How do you grip a protein surface where greasy side chains lie right beside charged ones? A binder has to cover the first kind without stranding the second away from water. That is the problem posed by our target, a bacterial RelE/ParE family toxin from a type II toxin-antitoxin system, and our binder is a nanobody.

Here is the toxin: MFSVDFYREEDGSKPVGDFIRTLDVKMKAKVVSDLHRLEMLGNEARSPLSKFLEDDIFELRTILGNNIVRILYFFDEDEIIIATNGFVKKQQKTPRSEILLAKQRRTIYLKRKEGRR

And here is the starting nanobody: EVQLVESGGGLVQPGGSLRLSCAASGFIISKNWMSWVRQAPGKGLEWIGVIFSINLTFYNPSLKSLVTISRDNSKNTLYLQMNSLRAEDTATYYCARAEFGGDFGNPESMTIWGQGTTVTVSS

Predicted complex (target, then binder):
């Protein structure tokens, strides 16, 4: 069983949590439901729910009608999934800037984890 | 058998605090969407908030400063902490399991309900 957790800024804020709060009620429910399904499926999550992007960065895809929300995530040790950033789909391809942000946040997360040990 | 049992209600003075409990049996609360809902006498159902299996809790905006939802997974128990209680907080309080993928802020989406516990705020 996997657990979804969220990347935290230094002030403790959770960018993905903040992003989800900006969505309308139906999309909020769908995103949270898909995150729950991701916990249940873990590394077995497949299209259309999840897509591998590159360098062990994955994309959760929440679709409701014509609206698509994407949340980037990676796997940590001990069956932990870290959600790094979320955004509304504007283009077919995931923006390079979002992929780079996810990688930067992964690097920060892993350095903090090692420092806390 | 799936069951939800609320407790901790009673009479409390204005300005007081109260913590309600909801014991679940037959399913694991930490793997479900769990909600609190209340009903004041003669009024409709009012959603208070939800705690998800993921690390998120959402509240009714009009109540968010007055309530805190938490759980104790070792006891399979959901909690509602209420502070600075007023007469208008007098109601029957229910815990409920929300439909997975449903409209978690709509009481109509709840699939399992407890019997409720009554809170009366009065001097």
């Amino acid at each position: 069983m996997f657990s979804v957790d969220f990347y935290r800024e230094e002030d403790g804020s959770k960018p993905v949590g903040d992003f989800i709060r900006t969505l309308d009620v139906k999309m909020k429910a769908k995103v949270v439901s898909d995150l729950h399904r991701l916990e249940m499926l873990g590394n077995e999550a497949r299209s259309p729910l999840s897509k591998f992007l590159e360098d062990d960065i994955f994309e959760l895809r929440t679709i409701l009608g014509n609206n698509i929300v994407r949340i980037l995530y990676f796997f940590d040790e001990d069956e932990i999934i870290i959600a790094t950033n979320g955004f509304v789909k504007k283009q077919q391809k995931t923006p390079r800037s979002e992929i780079l942000l996810a990688k930067q946040r992964r690097t920060i997360y892993l350095k903090r984890k090692e420092g806390r040990r | 058998e799936v069951q939800l049992v609320e407790s901790g209600g009673g009479l409390v003075q204005p300005g007081g605090s109260l913590r309600l409990s909801c014991a679940a049996s037959g399913f694991i609360i930490s793997k479900n969407w769990m909600s609190w809902v209340r009903q004041a006498p003669g009024k409709g159902l009012e959603w208070i908030g939800v705690i998800f299996s993921i690390n998120l809790t959402f509240y009714n905006p009009s109540l968010k400063s007055l309530v805190t939802i938490s759980r104790d997974n070792s006891k399979n128990t959901l909690y509602l902490q209420m502070n600075s209680l007023r007469a208008e907080d007098t109601a029957t309080y229910y815990c409920a399991r929300a439909e997975f993928g449903g409209d978690f802020g709509n009481p109509e989406s709840m699939t399992i309900w407890g019997q409720g516990t009554t809170v009366t705020v009065s001097s």

Every structure and every effect on binding comes from computational prediction, not measurement. Numbering runs sequentially along each chain, without an antibody scheme. Each trial alters the best nanobody so far, which I call the parent.

We begin in CDR2 with phenylalanine 52 to tyrosine, changing a ring that rests on the toxin's Val32. This variant is predicted to lower affinity. It has no reliable pose, so I can only suggest that a hydroxyl is costly to bury there.

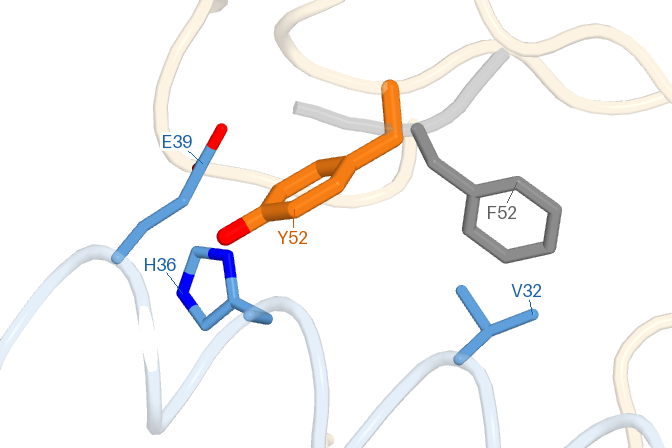
Phenylalanine 52 to tyrosine is overlaid on the parent's pose, with the old side chain gray, the new one orange, and toxin Val32, His36 and Glu39 blue. In every panel, a dashed line is a polar contact in that particular model; the discussion ignores those that don't recur across predictions.

Now take aspartate 103 to leucine, in CDR3, where the aspartate grazes the toxin's Val25. With this substitution, predicted binding weakens. No dependable placement emerges, so contacts cannot tell us why.

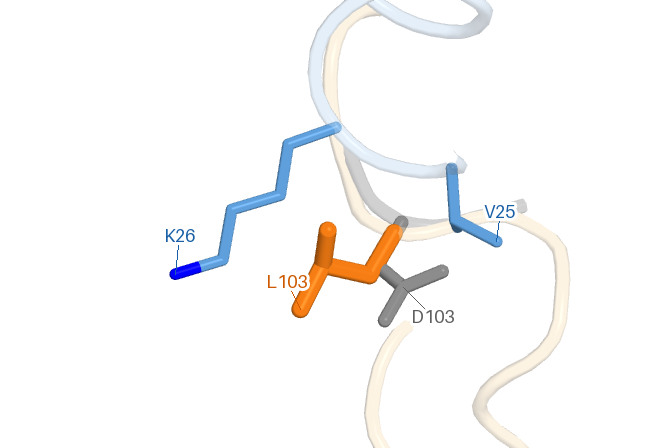
Aspartate 103 to leucine, beside toxin Val25 and Lys26.

Next comes phenylalanine 100 to lysine, replacing a CDR3 ring that lies against the toxin's His36. Modelled engagement wanes. The pose is uncertain, but a flexible, charged chain may be a poor substitute for a flat ring.

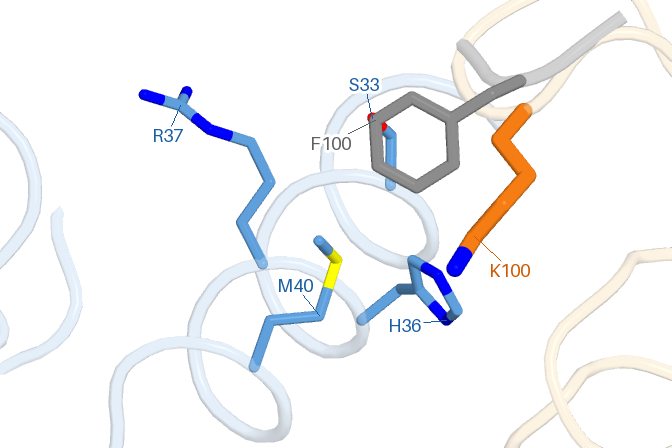
Phenylalanine 100 to lysine, overlaid on the parent's pose near toxin His36 and Arg37.

Next door, we change glycine 101 to arginine, at a position with no consistent toxin contact. Predicted binding deteriorates. The variant cannot be placed with confidence; perhaps the loop needs glycine's smallness or flexibility.

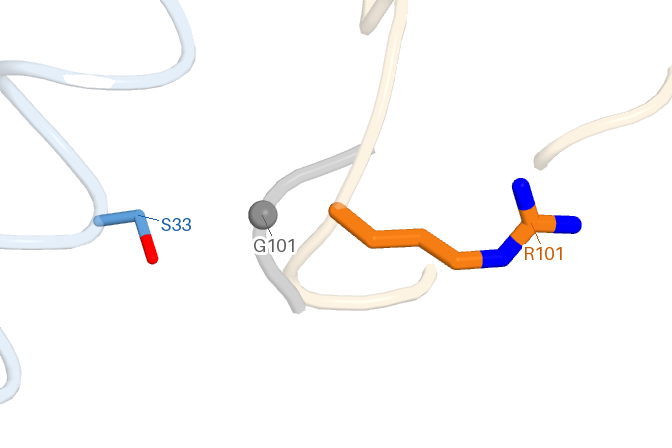
Glycine 101 to arginine, near toxin Ser33.

Here is a pair: phenylalanine 52 to leucine and phenylalanine 58 to methionine. The first ring touches the toxin's Val32, the second its Ile20 and Arg21. The computed interaction loses strength against the parent. With two changes and no trustworthy pose, we cannot divide the blame.

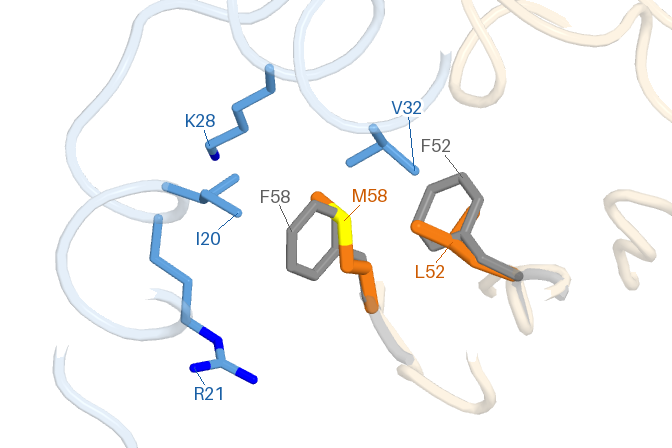
Phenylalanine 52 to leucine and phenylalanine 58 to methionine, overlaid on the parent's pose near toxin Ile20, Arg21 and Val32.

Another trial combines lysine 31 to serine, in CDR1, with serine 53 to tyrosine. The lysine brushes the toxin's Met1 and His36, and the original serine hydrogen-bonds to that histidine. When you put these in, predicted affinity falls. The pose is unresolved, though crowding by tyrosine is one possible cause.

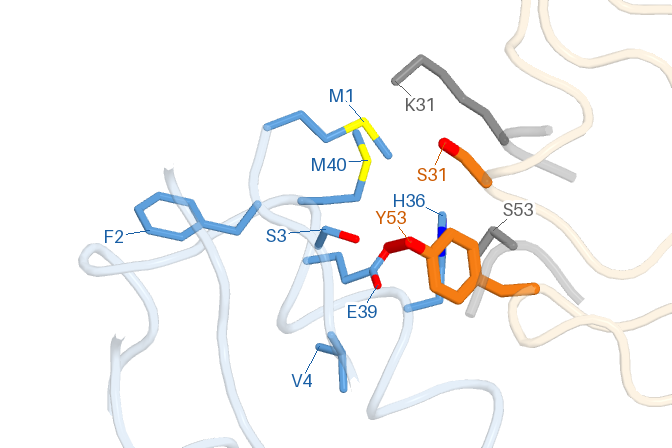
Lysine 31 to serine and serine 53 to tyrosine, near toxin Met1, His36 and Glu39.

Consider isoleucine 54 to methionine, in CDR2, where isoleucine meets Val32, Leu35 and Glu39 on a toxin helix. This variant is predicted to enhance affinity, and becomes the parent. Methionine keeps the toxin's Val32 and Leu35, trades Glu39 for His36, and reaches Val4 and Phe6 on a strand. Its longer, unbranched chain probably helps it bridge helix and strand.

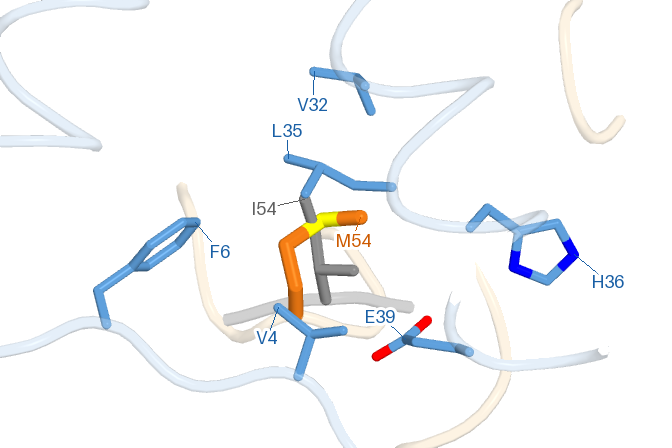
Isoleucine 54 to methionine, among toxin Val4, Phe6, Val32 and Leu35.

Now we pair threonine 57 to glutamate with glycine 105 to asparagine. The threonine's backbone hydrogen-bonds to the toxin's Arg21, while the glycine has no lasting partner. Binding is expected to strengthen, and we carry both forward. Glutamate keeps the backbone bond and adds a salt bridge to Arg21. Asparagine skims the toxin's Val25, and the nanobody's Phe104 settles against toxin Val25 and Lys28. The charge pair is an attractive explanation, but neither substitution is tested alone.

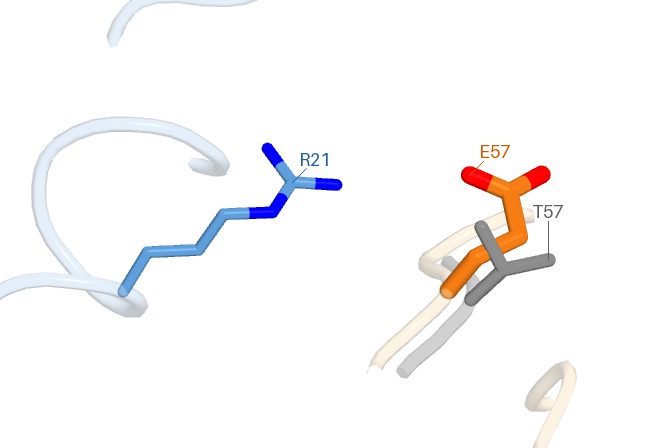
Threonine 57 to glutamate, beside toxin Arg21.

What about phenylalanine 100 to proline, removing the aromatic ring from the toxin's His36? Predicted engagement wanes. Proline still touches the histidine, but it offers less surface and constrains the backbone, and either could matter.

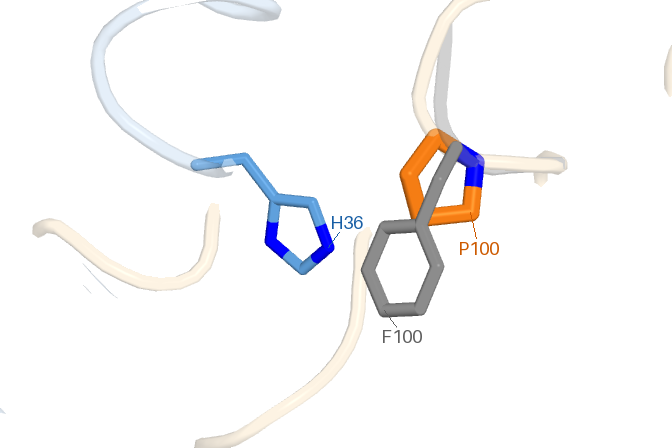
Phenylalanine 100 to proline, beside toxin His36.

We turn to methionine 54 to leucine, with methionine currently touching the toxin's Val4, Phe6, Val32 and Leu35. Modelled binding deteriorates sharply. Leucine keeps all but Val32, a small change for so large a penalty, so I suspect its branched shape fits poorly.

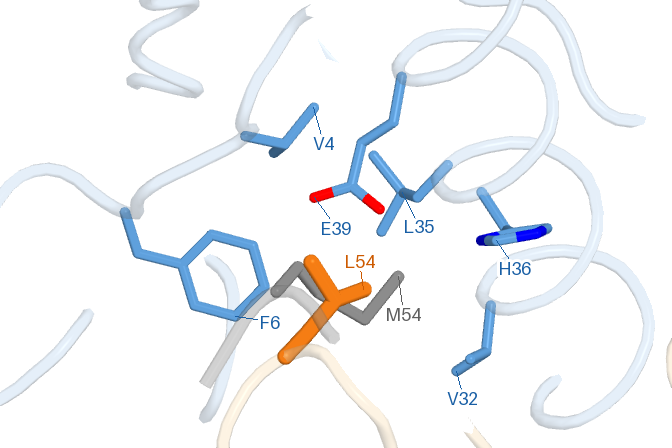
Methionine 54 to leucine, among toxin Val4, Phe6, Val32 and Leu35.

Try phenylalanine 100 to glutamate, again opposite the toxin's His36. The predicted interaction loses a great deal of strength. Glutamate both touches the histidine and hydrogen-bonds to it, while the nanobody's Leu56 slips off toxin Ile20. The new bond probably cannot repay the cost of taking a carboxylate out of water.

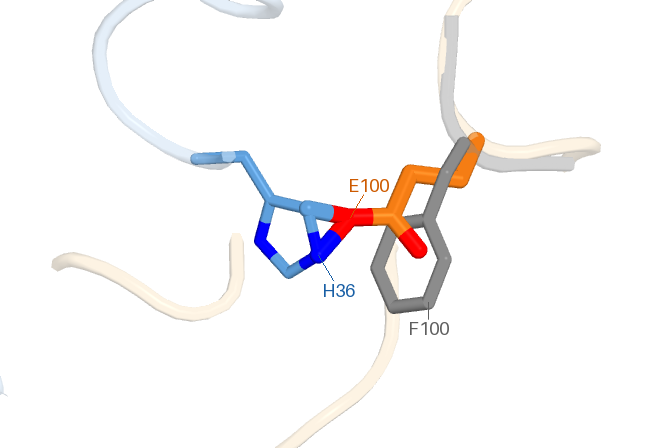
Phenylalanine 100 to glutamate, beside toxin His36.

Now phenylalanine 52 to leucine comes alone, at the contact with the toxin's Val32. When you put it in, computed affinity falls. Leucine still reaches Val32, but the nanobody's Met54 loses that residue and its Leu56 shifts from toxin Ile20 to Gly17. The ring may help position its neighbours.

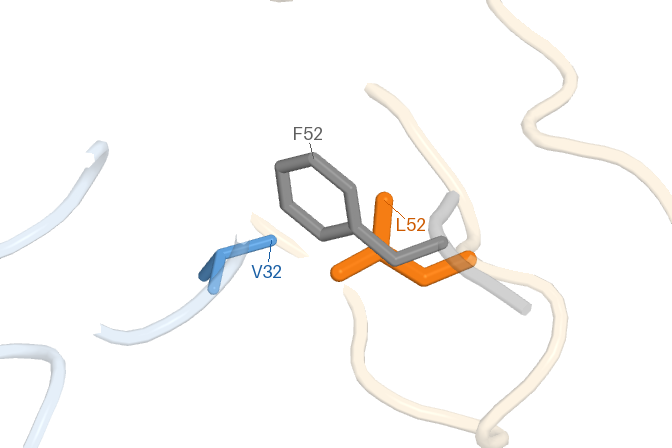
Phenylalanine 52 to leucine, beside toxin Val32.

We revisit aspartate 103 to leucine, in a parent whose aspartate grazes the toxin's Lys26. The variant is predicted to enhance affinity, and we keep it. Leucine lightly touches the toxin's Val25 and Ala29, plausible company for a nonpolar side chain. The same substitution hurt the starting design, so the intervening changes may have made this patch easier to use.

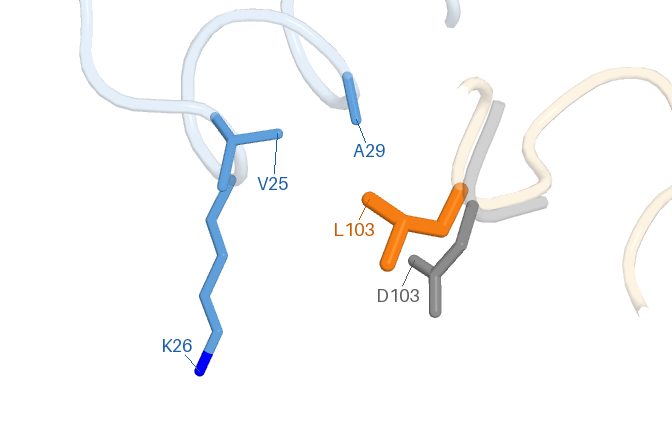
Aspartate 103 to leucine, near toxin Val25, Lys26 and Ala29.

Next is methionine 54 to isoleucine, restoring the original residue where methionine now contacts the toxin's Val4, Phe6 and Leu35. Binding is expected to weaken greatly. Isoleucine gains toxin Val32 and Glu39 but misses Val4, and the nanobody's Ser53 loses a hydrogen bond it has been making to Glu39. Again, reach and shape seem to matter.

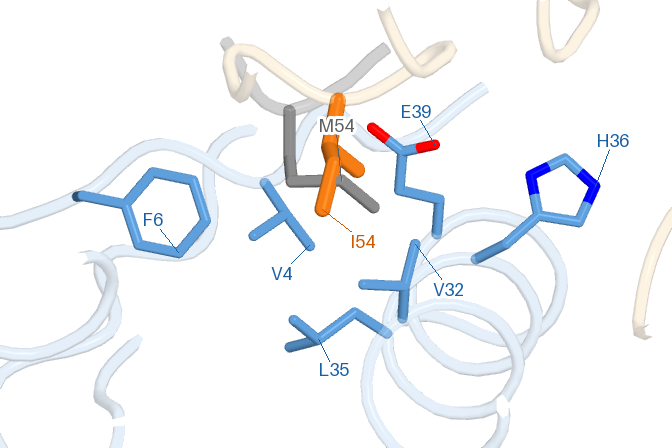
Methionine 54 to isoleucine, among toxin Val4, Phe6, Leu35 and Glu39.

Take phenylalanine 58 to leucine, where the ring lies across the toxin's Ile20, Arg21, Lys28 and Val32. Modelled engagement intensifies, giving us a new parent. Yet leucine only brushes Arg21 and Lys28, so the contacts do not explain the gain.

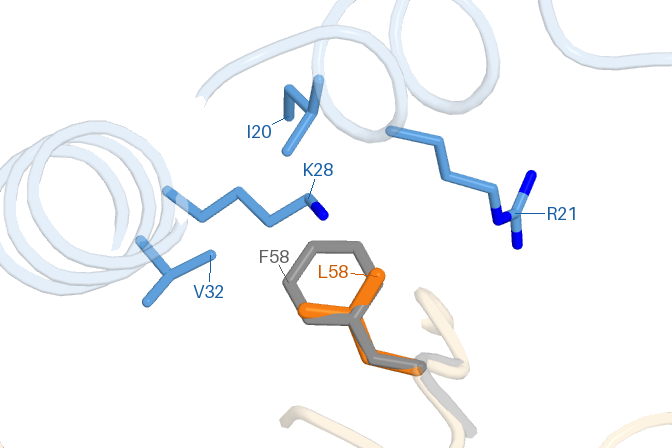
Phenylalanine 58 to leucine, near toxin Ile20, Arg21, Lys28 and Val32.

Then comes methionine 54 to aspartate, amid the toxin's Val4, Phe6 and Leu35. Predicted binding deteriorates severely. No credible pose remains, and a short, charged side chain is presumably ill suited to this greasy patch.

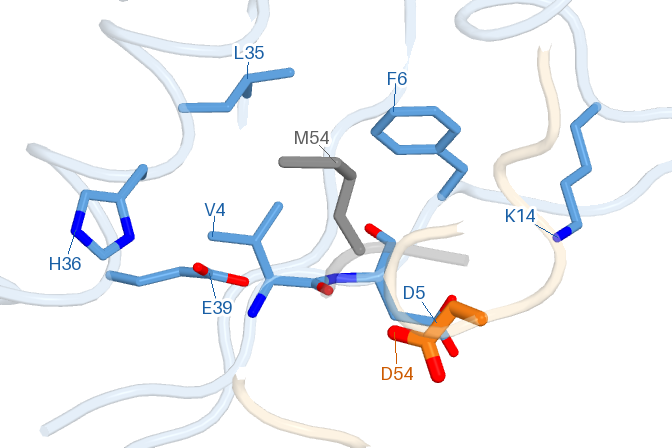
Methionine 54 to aspartate, overlaid on the parent's pose near toxin Val4, Phe6 and Leu35.

With serine 53 to glycine, we change the residue that hydrogen-bonds to the toxin's Glu39. The computed interaction loses strength against the parent. Glycine merely grazes toxin Val4, and the nanobody's Trp33 leaves toxin His36. The missing hydroxyl or a looser loop could be responsible.

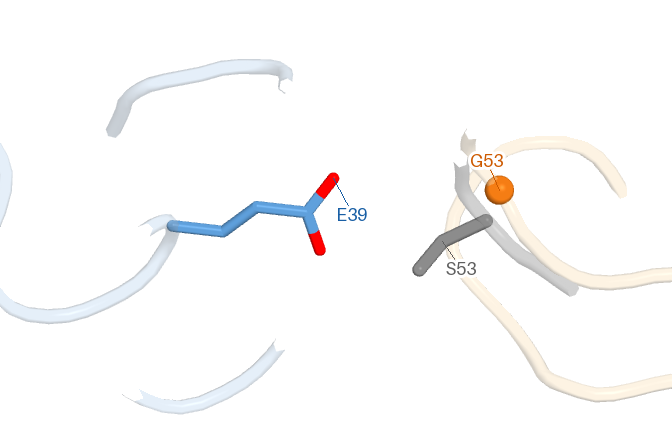
Serine 53 to glycine, beside toxin Glu39.

Now combine methionine 54 to valine with leucine 56 to phenylalanine. The methionine touches the toxin's Val4, Phe6 and Leu35, and the leucine its Phe6, Gly17 and Ile20. When you put both in, predicted affinity falls. Each position keeps its partners, valine adding toxin Glu39 and phenylalanine adding Arg21 and Val32, while the nanobody's Trp33 loses toxin His36. Losing methionine may be the cause, but the pair does not isolate it.

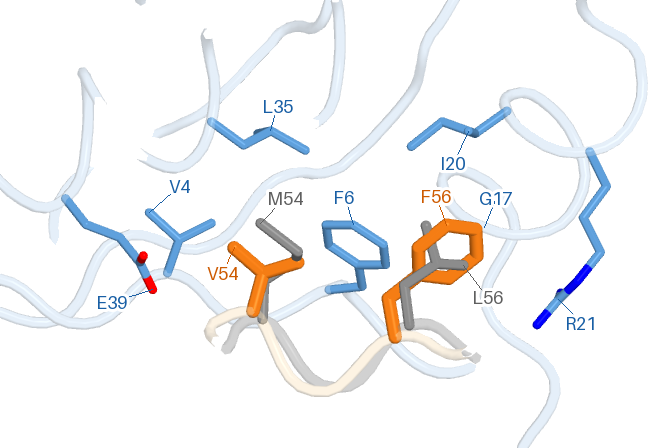
Methionine 54 to valine and leucine 56 to phenylalanine, near toxin Val4, Phe6, Ile20 and Leu35.

So our best design carries isoleucine 54 to methionine, threonine 57 to glutamate, phenylalanine 58 to leucine, aspartate 103 to leucine and glycine 105 to asparagine. It is predicted to bind far better than the start, with a confidently modelled interface.

Here is its sequence: EVQLVESGGGLVQPGGSLRLSCAASGFIISKNWMSWVRQAPGKGLEWIGVIFSMNLELYNPSLKSLVTISRDNSKNTLYLQMNSLRAEDTATYYCARAEFGGLFNNPESMTIWGQGTTVTVSS

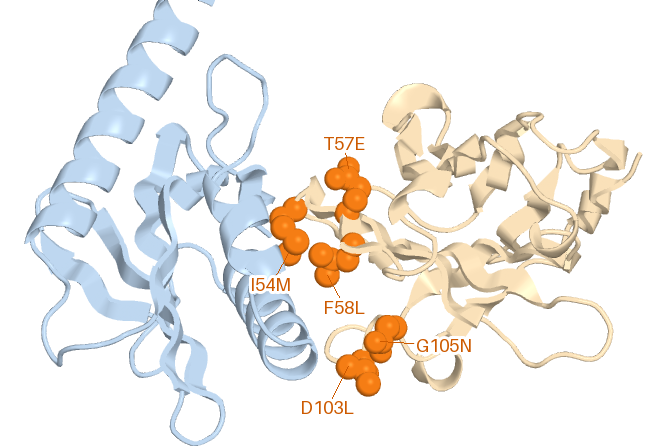
The whole final complex shows the toxin in pale blue and the nanobody in pale orange, with side chains that differ from the start as orange spheres.

What does this toxin want from a binder? The predictions favor a nonpolar centre built on CDR2, with the nanobody's Met54 spanning toxin Val4, Phe6 and Leu35, and its Leu56 covering toxin Phe6, Gly17 and Ile20. They favor phenylalanine at binder positions 52 and 100, against toxin Val32 and His36 respectively. The nanobody's Trp33 and Phe104, never varied here, extend that aromatic cover along the same helix.

Around this centre, the favored design supplies polar partners: its Ser53 for toxin Glu39, its Glu57 for toxin Arg21, and a backbone hydrogen bond between its Asn55 and toxin Lys14. Leucine is preferred at binder positions 58 and 103 despite light contact, though at 103 only once other changes are in place.

The predictions discourage branched or charged residues at binder position 54, charge or proline at 100, tyrosine or leucine at 52, glycine at 53 and arginine at 101. Throughout, they seem to favor a side chain whose shape and polarity suit its spot over one that simply touches more of the toxin.